# Nanobody substitutions against UPF0102 protein A3A24_02430

The target is UPF0102 protein A3A24_02430 from Candidatus Buchananbacteria: MINKNTGRLGENMAAEYLRTNGYHILRRNYHVRGGEIDIIAKQNQTLVFIEVKTRRQNAGGYPEEAVTPKKLKRMDLAIQNYLMQKRQPPKEMRIDVISIELDKLPLPRIHHLKNITLEQTCSF

The starting nanobody, numbered sequentially along its chain, is: QVQLQESGGGLVQAGGSLRLSCAASGSVTSKSVMGWYRQAPGKQREFVAISFISDTDYAGSVKGRFTISRDNAKNTVYLQMNSLEPEDTAVYYCNVYNFRPDYWGQGTQVTVSA

Structure prediction before any mutation:
């Protein structure tokens, strides 16, 4: 029962959180050369690209600090690849972070940070 | 609404075993997250074990000694506690989370004597 699957548990929780909150999951674990997206979902007409972070104890990081510029670049590569397969571009899209802390109260603590790229436009 | 009832606590000697049960009623499904937490005197409540669908996870201090399981037909989650140590002495709480406000039981006392 000891395993590396804390990340899998967190991603499965994030997926169920999204379904419960009205999102439709389109893809999970989308990988391309040099890039990846944990969850691709749709909320109404908005295409949402989601990074999932799973933590035990707050080990000096906050959810918004866990998405580095390098990680955003890797996500952007995967996003561009995904969009090339669409017949029409989406009217709206965004990048979200879902942070799951398995050992914080209330448990599990799920923290959904929406649209992180707009909040960091000066740095990105 | 969810109602929770823990049971199975008690006094046991070090090295012994106990099995805790938490019966849930109301809006509980097989996709509910069920877990166990504990609070020792003068300490904050801490994570023990969690069960979600087929996934489980444990606090490092209890891995290999404690096993969480669930019976979805009875909406009941169990905690099998083996090789108990005095440091496991605490009030144990179960929790159900439906990706909305979570629910807690009233707790069951586990005391492990030397």
């Amino acid at each position: 029962m000891i395993n590396k699957n804390t990340g899998r548990l967190g991603e499965n929780m994030a997926a169920e959180y999204l379904r419960t909150n009205g999102y439709h999951i389109l893809r999970r674990n989308y990988h391309v050369r040099g890039g990846e997206i944990d969850i691709i979902a749709k909320q109404n007409q908005t295409l949402v690209f989601i990074e999932v972070k799973t933590r035990r104890q707050n080990a000096g990081g906050y959810p918004e600090e866990a998405v580095t510029p390098k990680k955003l670049k890797r996500m952007d590569l995967a996003i561009q690849n995904y969009l090339m397969q669409k017949r029409q571009p989406p009217k709206e899209m965004r990048i979200d972070v879902i942070s799951i802390e398995l050992d914080k109260l209330p448990l599990p603590r799920i923290h959904h940070l929406k649209n992180i790229t707009l909040e960091q436009t000066c740095s990105f | 609404q969810v109602q929770l009832q823990e049971s199975g606590g008690g006094l046991v000697q070090a090295g012994g075993s106990l099995r805790l049960s938490c019966a849930a009623s109301g809006s509980v499904t097989s996709k509910s997250v069920m877990g166990w937490y504990r609070q020792a005197p003068g300490k904050q409540r801490e994570f023990v074990a969690i069960s979600f669908i087929s996934d489980t996870d444990y606090a490092g201090s209890v891995k290999g000694r404690f096993t969480i399981s669930r019976d979805n037909a009875k909406n009941t989650v169990y905690l099998q506690m083996n090789s108990l140590e005095p440091e496991d002495t605490a009030v144990y709480y179960c929790n159900v989370y439906n990706f909305r406000p979570d629910y807690w039981g009233q707790g069951t006392q586990v005391t492990v004597s030397a």

All structures and binding effects here are computed, not measured.

## Y58L/N98H/F99Y

What does Y58L/N98H/F99Y do to the starting nanobody? It is predicted to weaken binding greatly, so the start remains the parent sequence.

Originally, binder F99 rests against target M13, E16, Y17, T20 and I110, binder N98 grazes target T20, and binder Y58 makes a backbone hydrogen bond to target R56. The variant cannot be placed reliably, leaving the cause open.

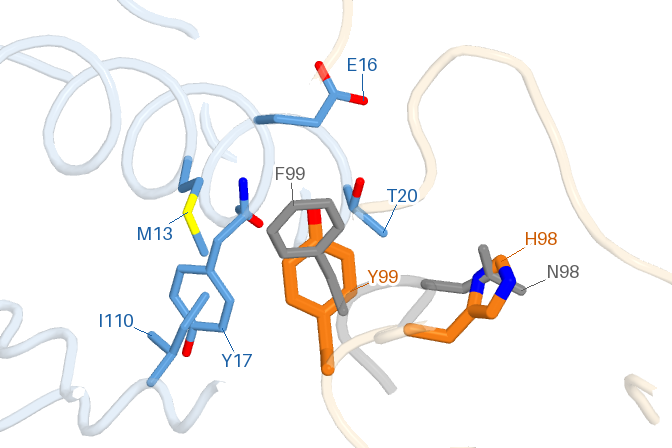
Binder F99Y and N98H, old side chains gray and new orange, with target M13, E16, Y17, T20 and I110 in blue. Each close-up shows one of several predicted models, with close polar atoms joined by dashes; the text goes by what most predictions agree on, which may be fewer bonds.

## D55Q/D102M

How does D55Q/D102M fare? This design is predicted to bind worse and is dropped.

Binder D55 forms a salt bridge with target R8, hydrogen-bonds to target N12 and touches target L9, while binder D102 only brushes the target. The new geometry is uncertain, but neutral glutamine cannot preserve a salt bridge, which may contribute.

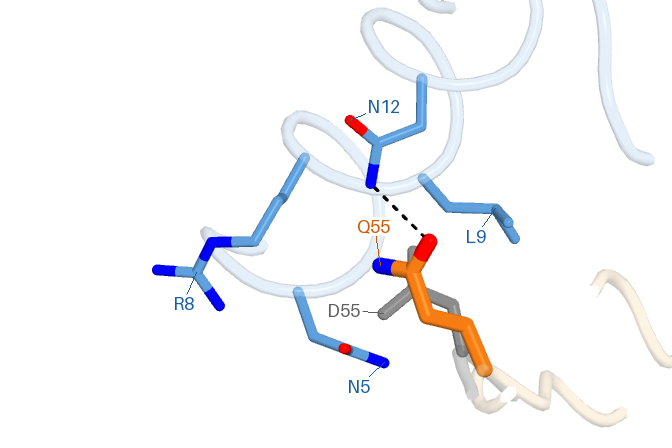
Binder D55Q beside target N5, R8, L9 and N12.

## I53K/Y58S

What follows from I53K/Y58S? The pair is predicted to strengthen binding and enters the parent sequence.

In CDR2, I53 has no lasting contact, whereas K53 forms a salt bridge with target E16, perhaps outweighing repulsion from target R19. Binder S58 keeps the backbone hydrogen bond to target R56, which evidently needs no ring.

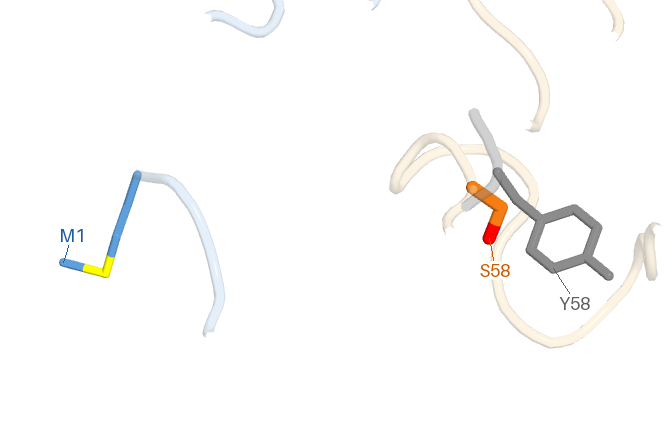
Binder Y58S with target M1.

## S54E/D57Q/P101V

And S54E/D57Q/P101V? The design is predicted to bind better, and all three substitutions carry forward.

Binder Q57 keeps a hydrogen bond to target T6 but loses the salt bridge to target R56. Binder positions 54 and 101 make no stable contact before or after. These local changes do not explain the gain, although elsewhere binder R100 acquires a hydrogen bond to the target's T20 backbone.

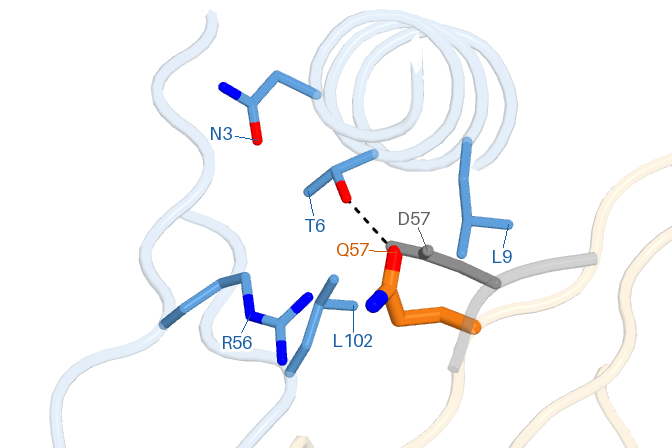
Binder D57Q near target T6, L9, R56 and L102.

## D55E/F99L

What happens with D55E/F99L? It is predicted to bind much worse, so the parent sequence stands.

Binder E55 retains the salt bridge to target R8 but loses the hydrogen bond to target N12. Leucine at binder 99 gives up target M13 and T20, along with a backbone hydrogen bond to target N21. It probably covers this helix less fully than a ring, though either substitution could be responsible.

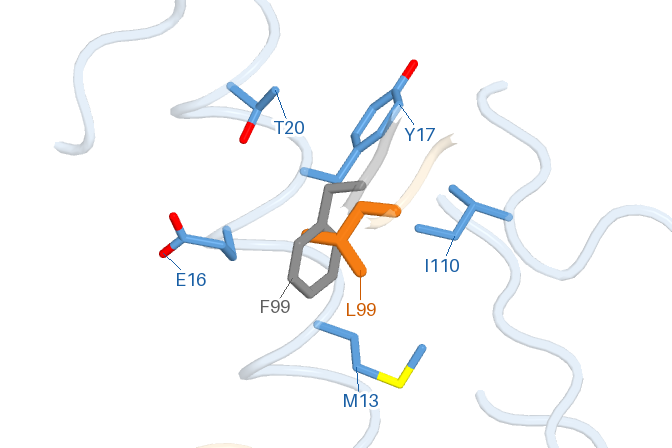
Binder F99L against target M13, E16, Y17, T20 and I110.

## Q57D/N95L/D102K

Where does Q57D/N95L/D102K lead? It is predicted to strengthen binding and gives the next parent sequence.

Restoring binder D57 recovers the salt bridge to target R56. In CDR3, N95 and D102 give up polar contacts with target R109. Instead, L95 lies against target P108, and K102 hydrogen-bonds to the backbone of target P106, L107 and P108. Lysine plausibly suits this loop because its amine can donate to carbonyls while its carbon chain meets nonpolar side chains, but its contribution is not isolated.

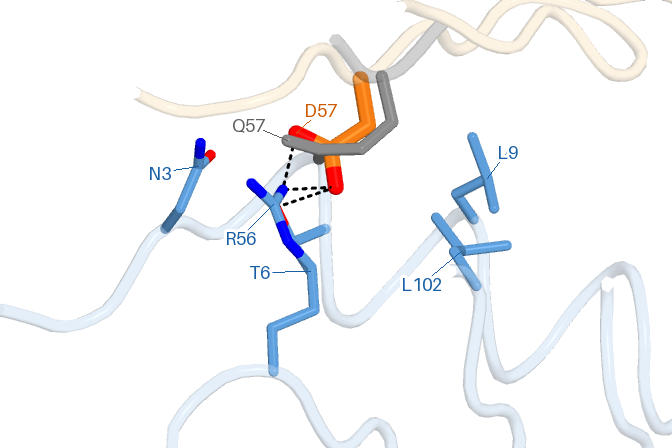
Binder Q57D near target T6, L9, R56 and L102.

## F52L/F99V

What should we expect of F52L/F99V? It is predicted to weaken binding sharply and is set aside.

In the parent sequence, binder F52 covers target N12, M13 and E16, and binder F99 continues along that helix. Smaller aliphatic side chains may leave this surface poorly covered, although no dependable model of the variant shows it.

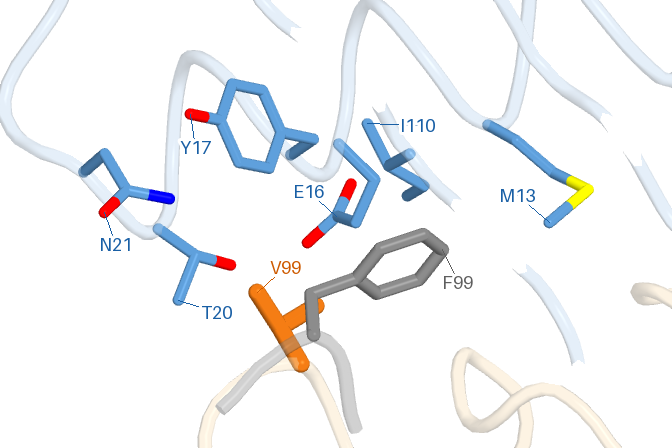
Binder F99V, overlaid on the parent pose, with target M13, E16, Y17, T20 and I110.

## F52Y/Y97F

How about F52Y/Y97F, which adds one hydroxyl and removes another? The design is predicted to bind worse and is not kept.

Binder Y52 touches the same residues as F52. Binder F97 still meets target I110 but loses target P108. That loss may matter, though a cost from the hydroxyl at 52 cannot be excluded.

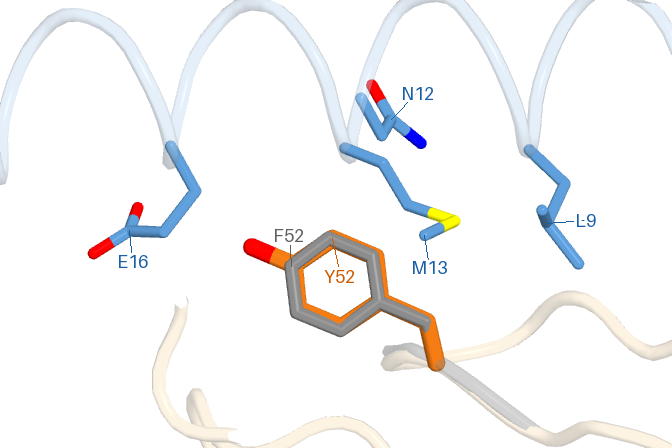
Binder F52Y against target L9, N12, M13 and E16.

## F52I/K102W

What comes of F52I/K102W? This pair is predicted to weaken binding severely, leaving the parent sequence unchanged.

Isoleucine removes the binder's ring from target N12, M13 and E16, and tryptophan removes the amine suited to the target's P106–P108 backbone. Either loss could hurt, but the variant's placement is too uncertain to tell.

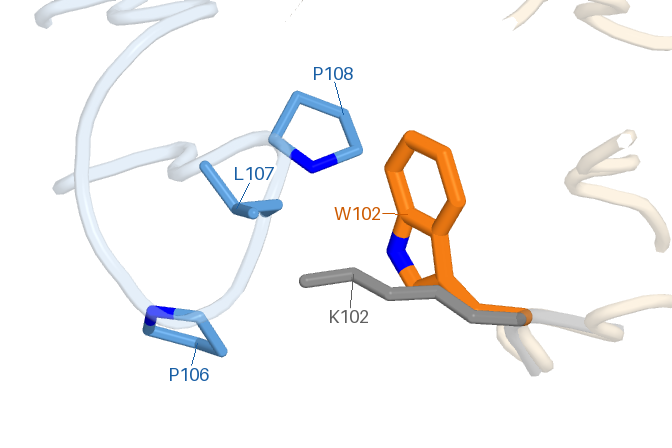
Binder K102W, superimposed on the parent pose, with target P106, L107 and P108.

## T56I/Y97W/K102D

Which way does T56I/Y97W/K102D go? It is predicted to bind worse and is discarded.

Binder position 56 stays in marginal contact, and binder W97 adds target L107 to its neighbors. Binder D102, however, loses lysine's hydrogen bonds to the target loop. This is a plausible cost, since a carboxylate cannot donate to backbone carbonyls.

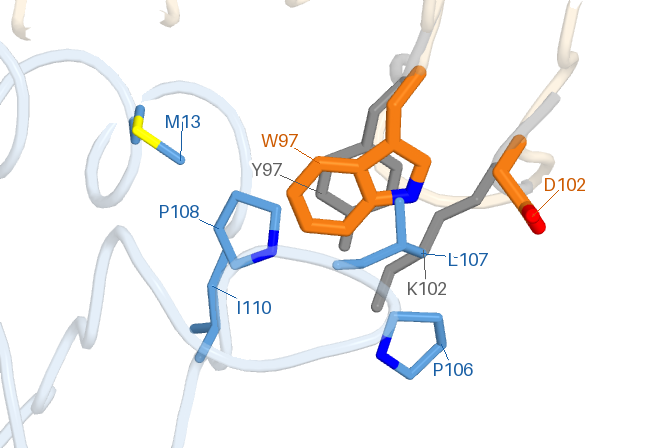
Binder Y97W and K102D with target P106, L107, P108 and I110.

## I50F/K102R

What is the effect of I50F/K102R? It is predicted to weaken binding, so neither substitution stays.

The nanobody shifts, and its position 50 trades target L102 for M13. Binder R102 hydrogen-bonds to the backbone of target P108, but the bonds to target P106 and L107 are gone. Positive charge alone may not be enough, although the bulkier F50 could also drive the shift.

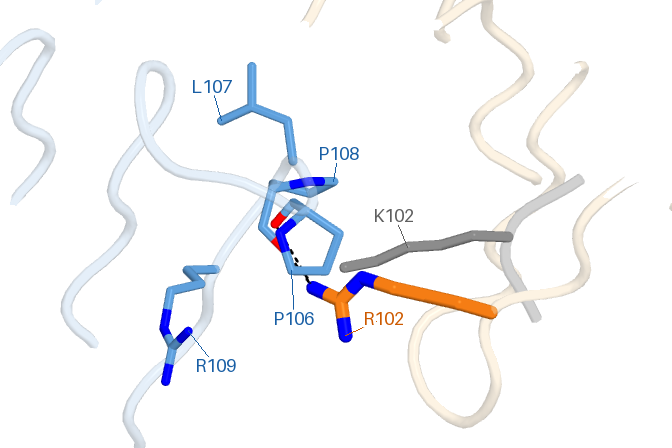
Binder K102R beside target P106, L107, P108 and R109.

## D55S/S58T

How does D55S/S58T compare? It is predicted to bind about as well, and the parent sequence is retained.

Binder S55 keeps target L9 but loses target R8 and N12, and binder T58 lets go of target R56. The salt bridge at 55 thus appears dispensable here, which cautions against blaming the D55Q/D102M result on its loss alone.

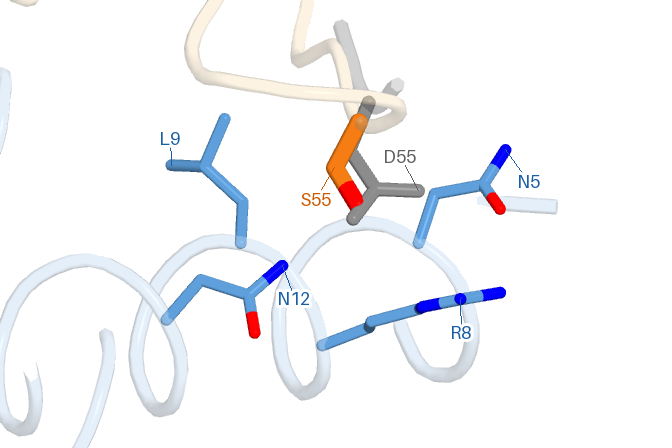
Binder D55S beside target N5, R8, L9 and N12.

## V33A/T56Y

What does V33A/T56Y bring? The design is predicted to bind better and becomes the parent sequence.

Binder A33 loses contact with target M13. Where T56 only skims the target, Y56 lies along target I2, N3 and K4 and forms backbone-to-backbone hydrogen bonds with target N3 and N5. Binder E54 also pairs with the target's N3 backbone, and binder D57 gains a salt bridge to target K4. This strand-like pairing may explain the gain, though neither substitution is tested alone.

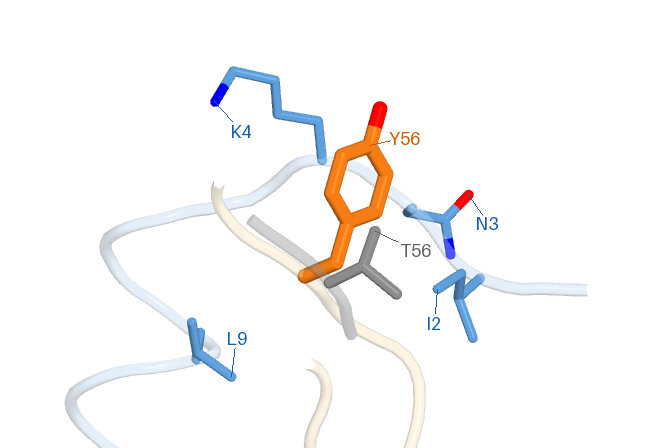
Binder T56Y with target I2, N3, K4 and L9.

## I50N/F52T/L95I

And what of I50N/F52T/L95I? It is predicted to bind far worse and goes no further.

Binder I50, F52 and L95 normally meet target L102, the helix around M13, and P108, respectively. No trustworthy arrangement emerges for the variant, but polar replacements at 50 and 52 probably sacrifice nonpolar packing.

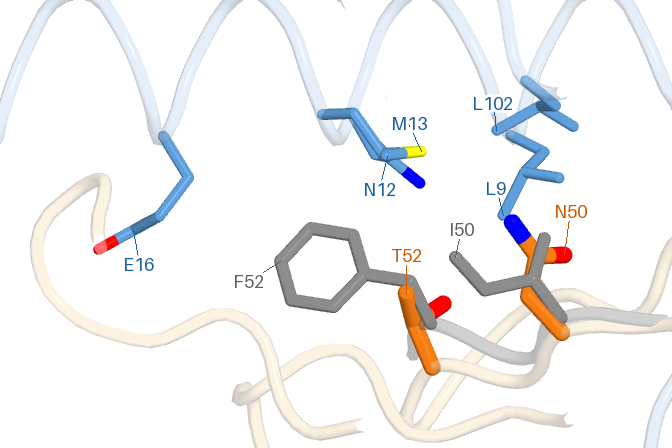
Binder F52T and I50N, overlaid on the parent pose, with target N12, M13, E16 and L102.

## F52P/D55Q

How does binding respond to F52P/D55Q? The pair is predicted to weaken it greatly and is not adopted.

The binder loses its ring against target N12, M13 and E16 and its charge opposite target R8. Proline might also distort CDR2, but the variant's contacts are unresolved.

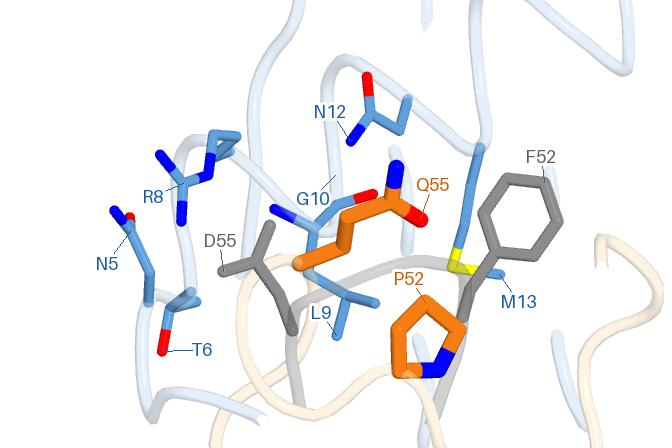
Binder D55Q and F52P, superimposed on the parent pose, with target R8, L9, N12 and M13.

## I50G/F99V

What results from I50G/F99V? This design is predicted to bind much worse, and the parent sequence holds.

Glycine removes the binder side chain touching target L102, while valine offers less surface to target M13, E16, Y17 and I110. Without a reliable bound structure, lost packing remains an inference.

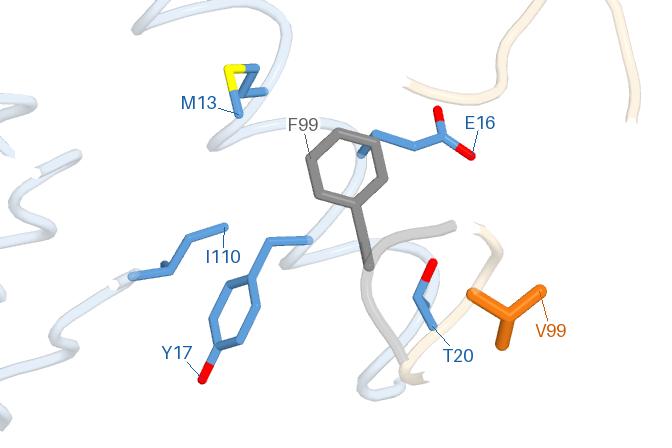
Binder F99V, overlaid on the parent pose, with target M13, E16, Y17 and I110.

## What this target wants from a binder

The best design carries V33A/I53K/S54E/T56Y/Y58S/N95L/P101V/D102K. It is predicted to bind far better than the start, with a confidently modelled interface.

Its sequence is: QVQLQESGGGLVQAGGSLRLSCAASGSVTSKSAMGWYRQAPGKQREFVAISFKEDYDSAGSVKGRFTISRDNAKNTVYLQMNSLEPEDTAVYYCLVYNFRVKYWGQGTQVTVSA

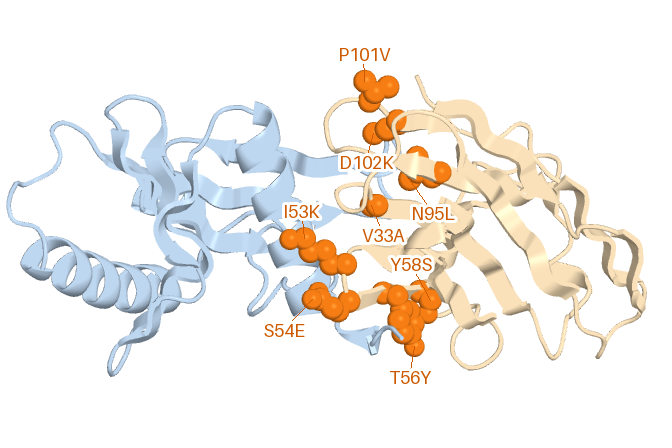
The final complex, with the target pale blue, the binder pale orange and side chains that differ from the start as orange spheres.

The predictions favor phenylalanines at binder 52 and 99, covering the target helix from N12 to Y17. Around target P106–I110, they favor binder L95 and Y97 for packing and K102 for hydrogen bonds to the backbone. Near the target's N-terminus, they favor binder Y56 with its backbone pairing, and a hydrogen-bonding side chain at 57, where aspartate reaches target K4 and T6. Binder I50 supplies aliphatic contact with target L102, while binder 55 tolerates serine.

The predictions disfavor replacing the rings at binder 52 or 99 with nonaromatic residues: every such design is predicted to bind far worse. Designs that replace binder I50, Y97 or K102 also lose ground. Because substitutions always come in groups, these preferences are inferred from patterns across designs.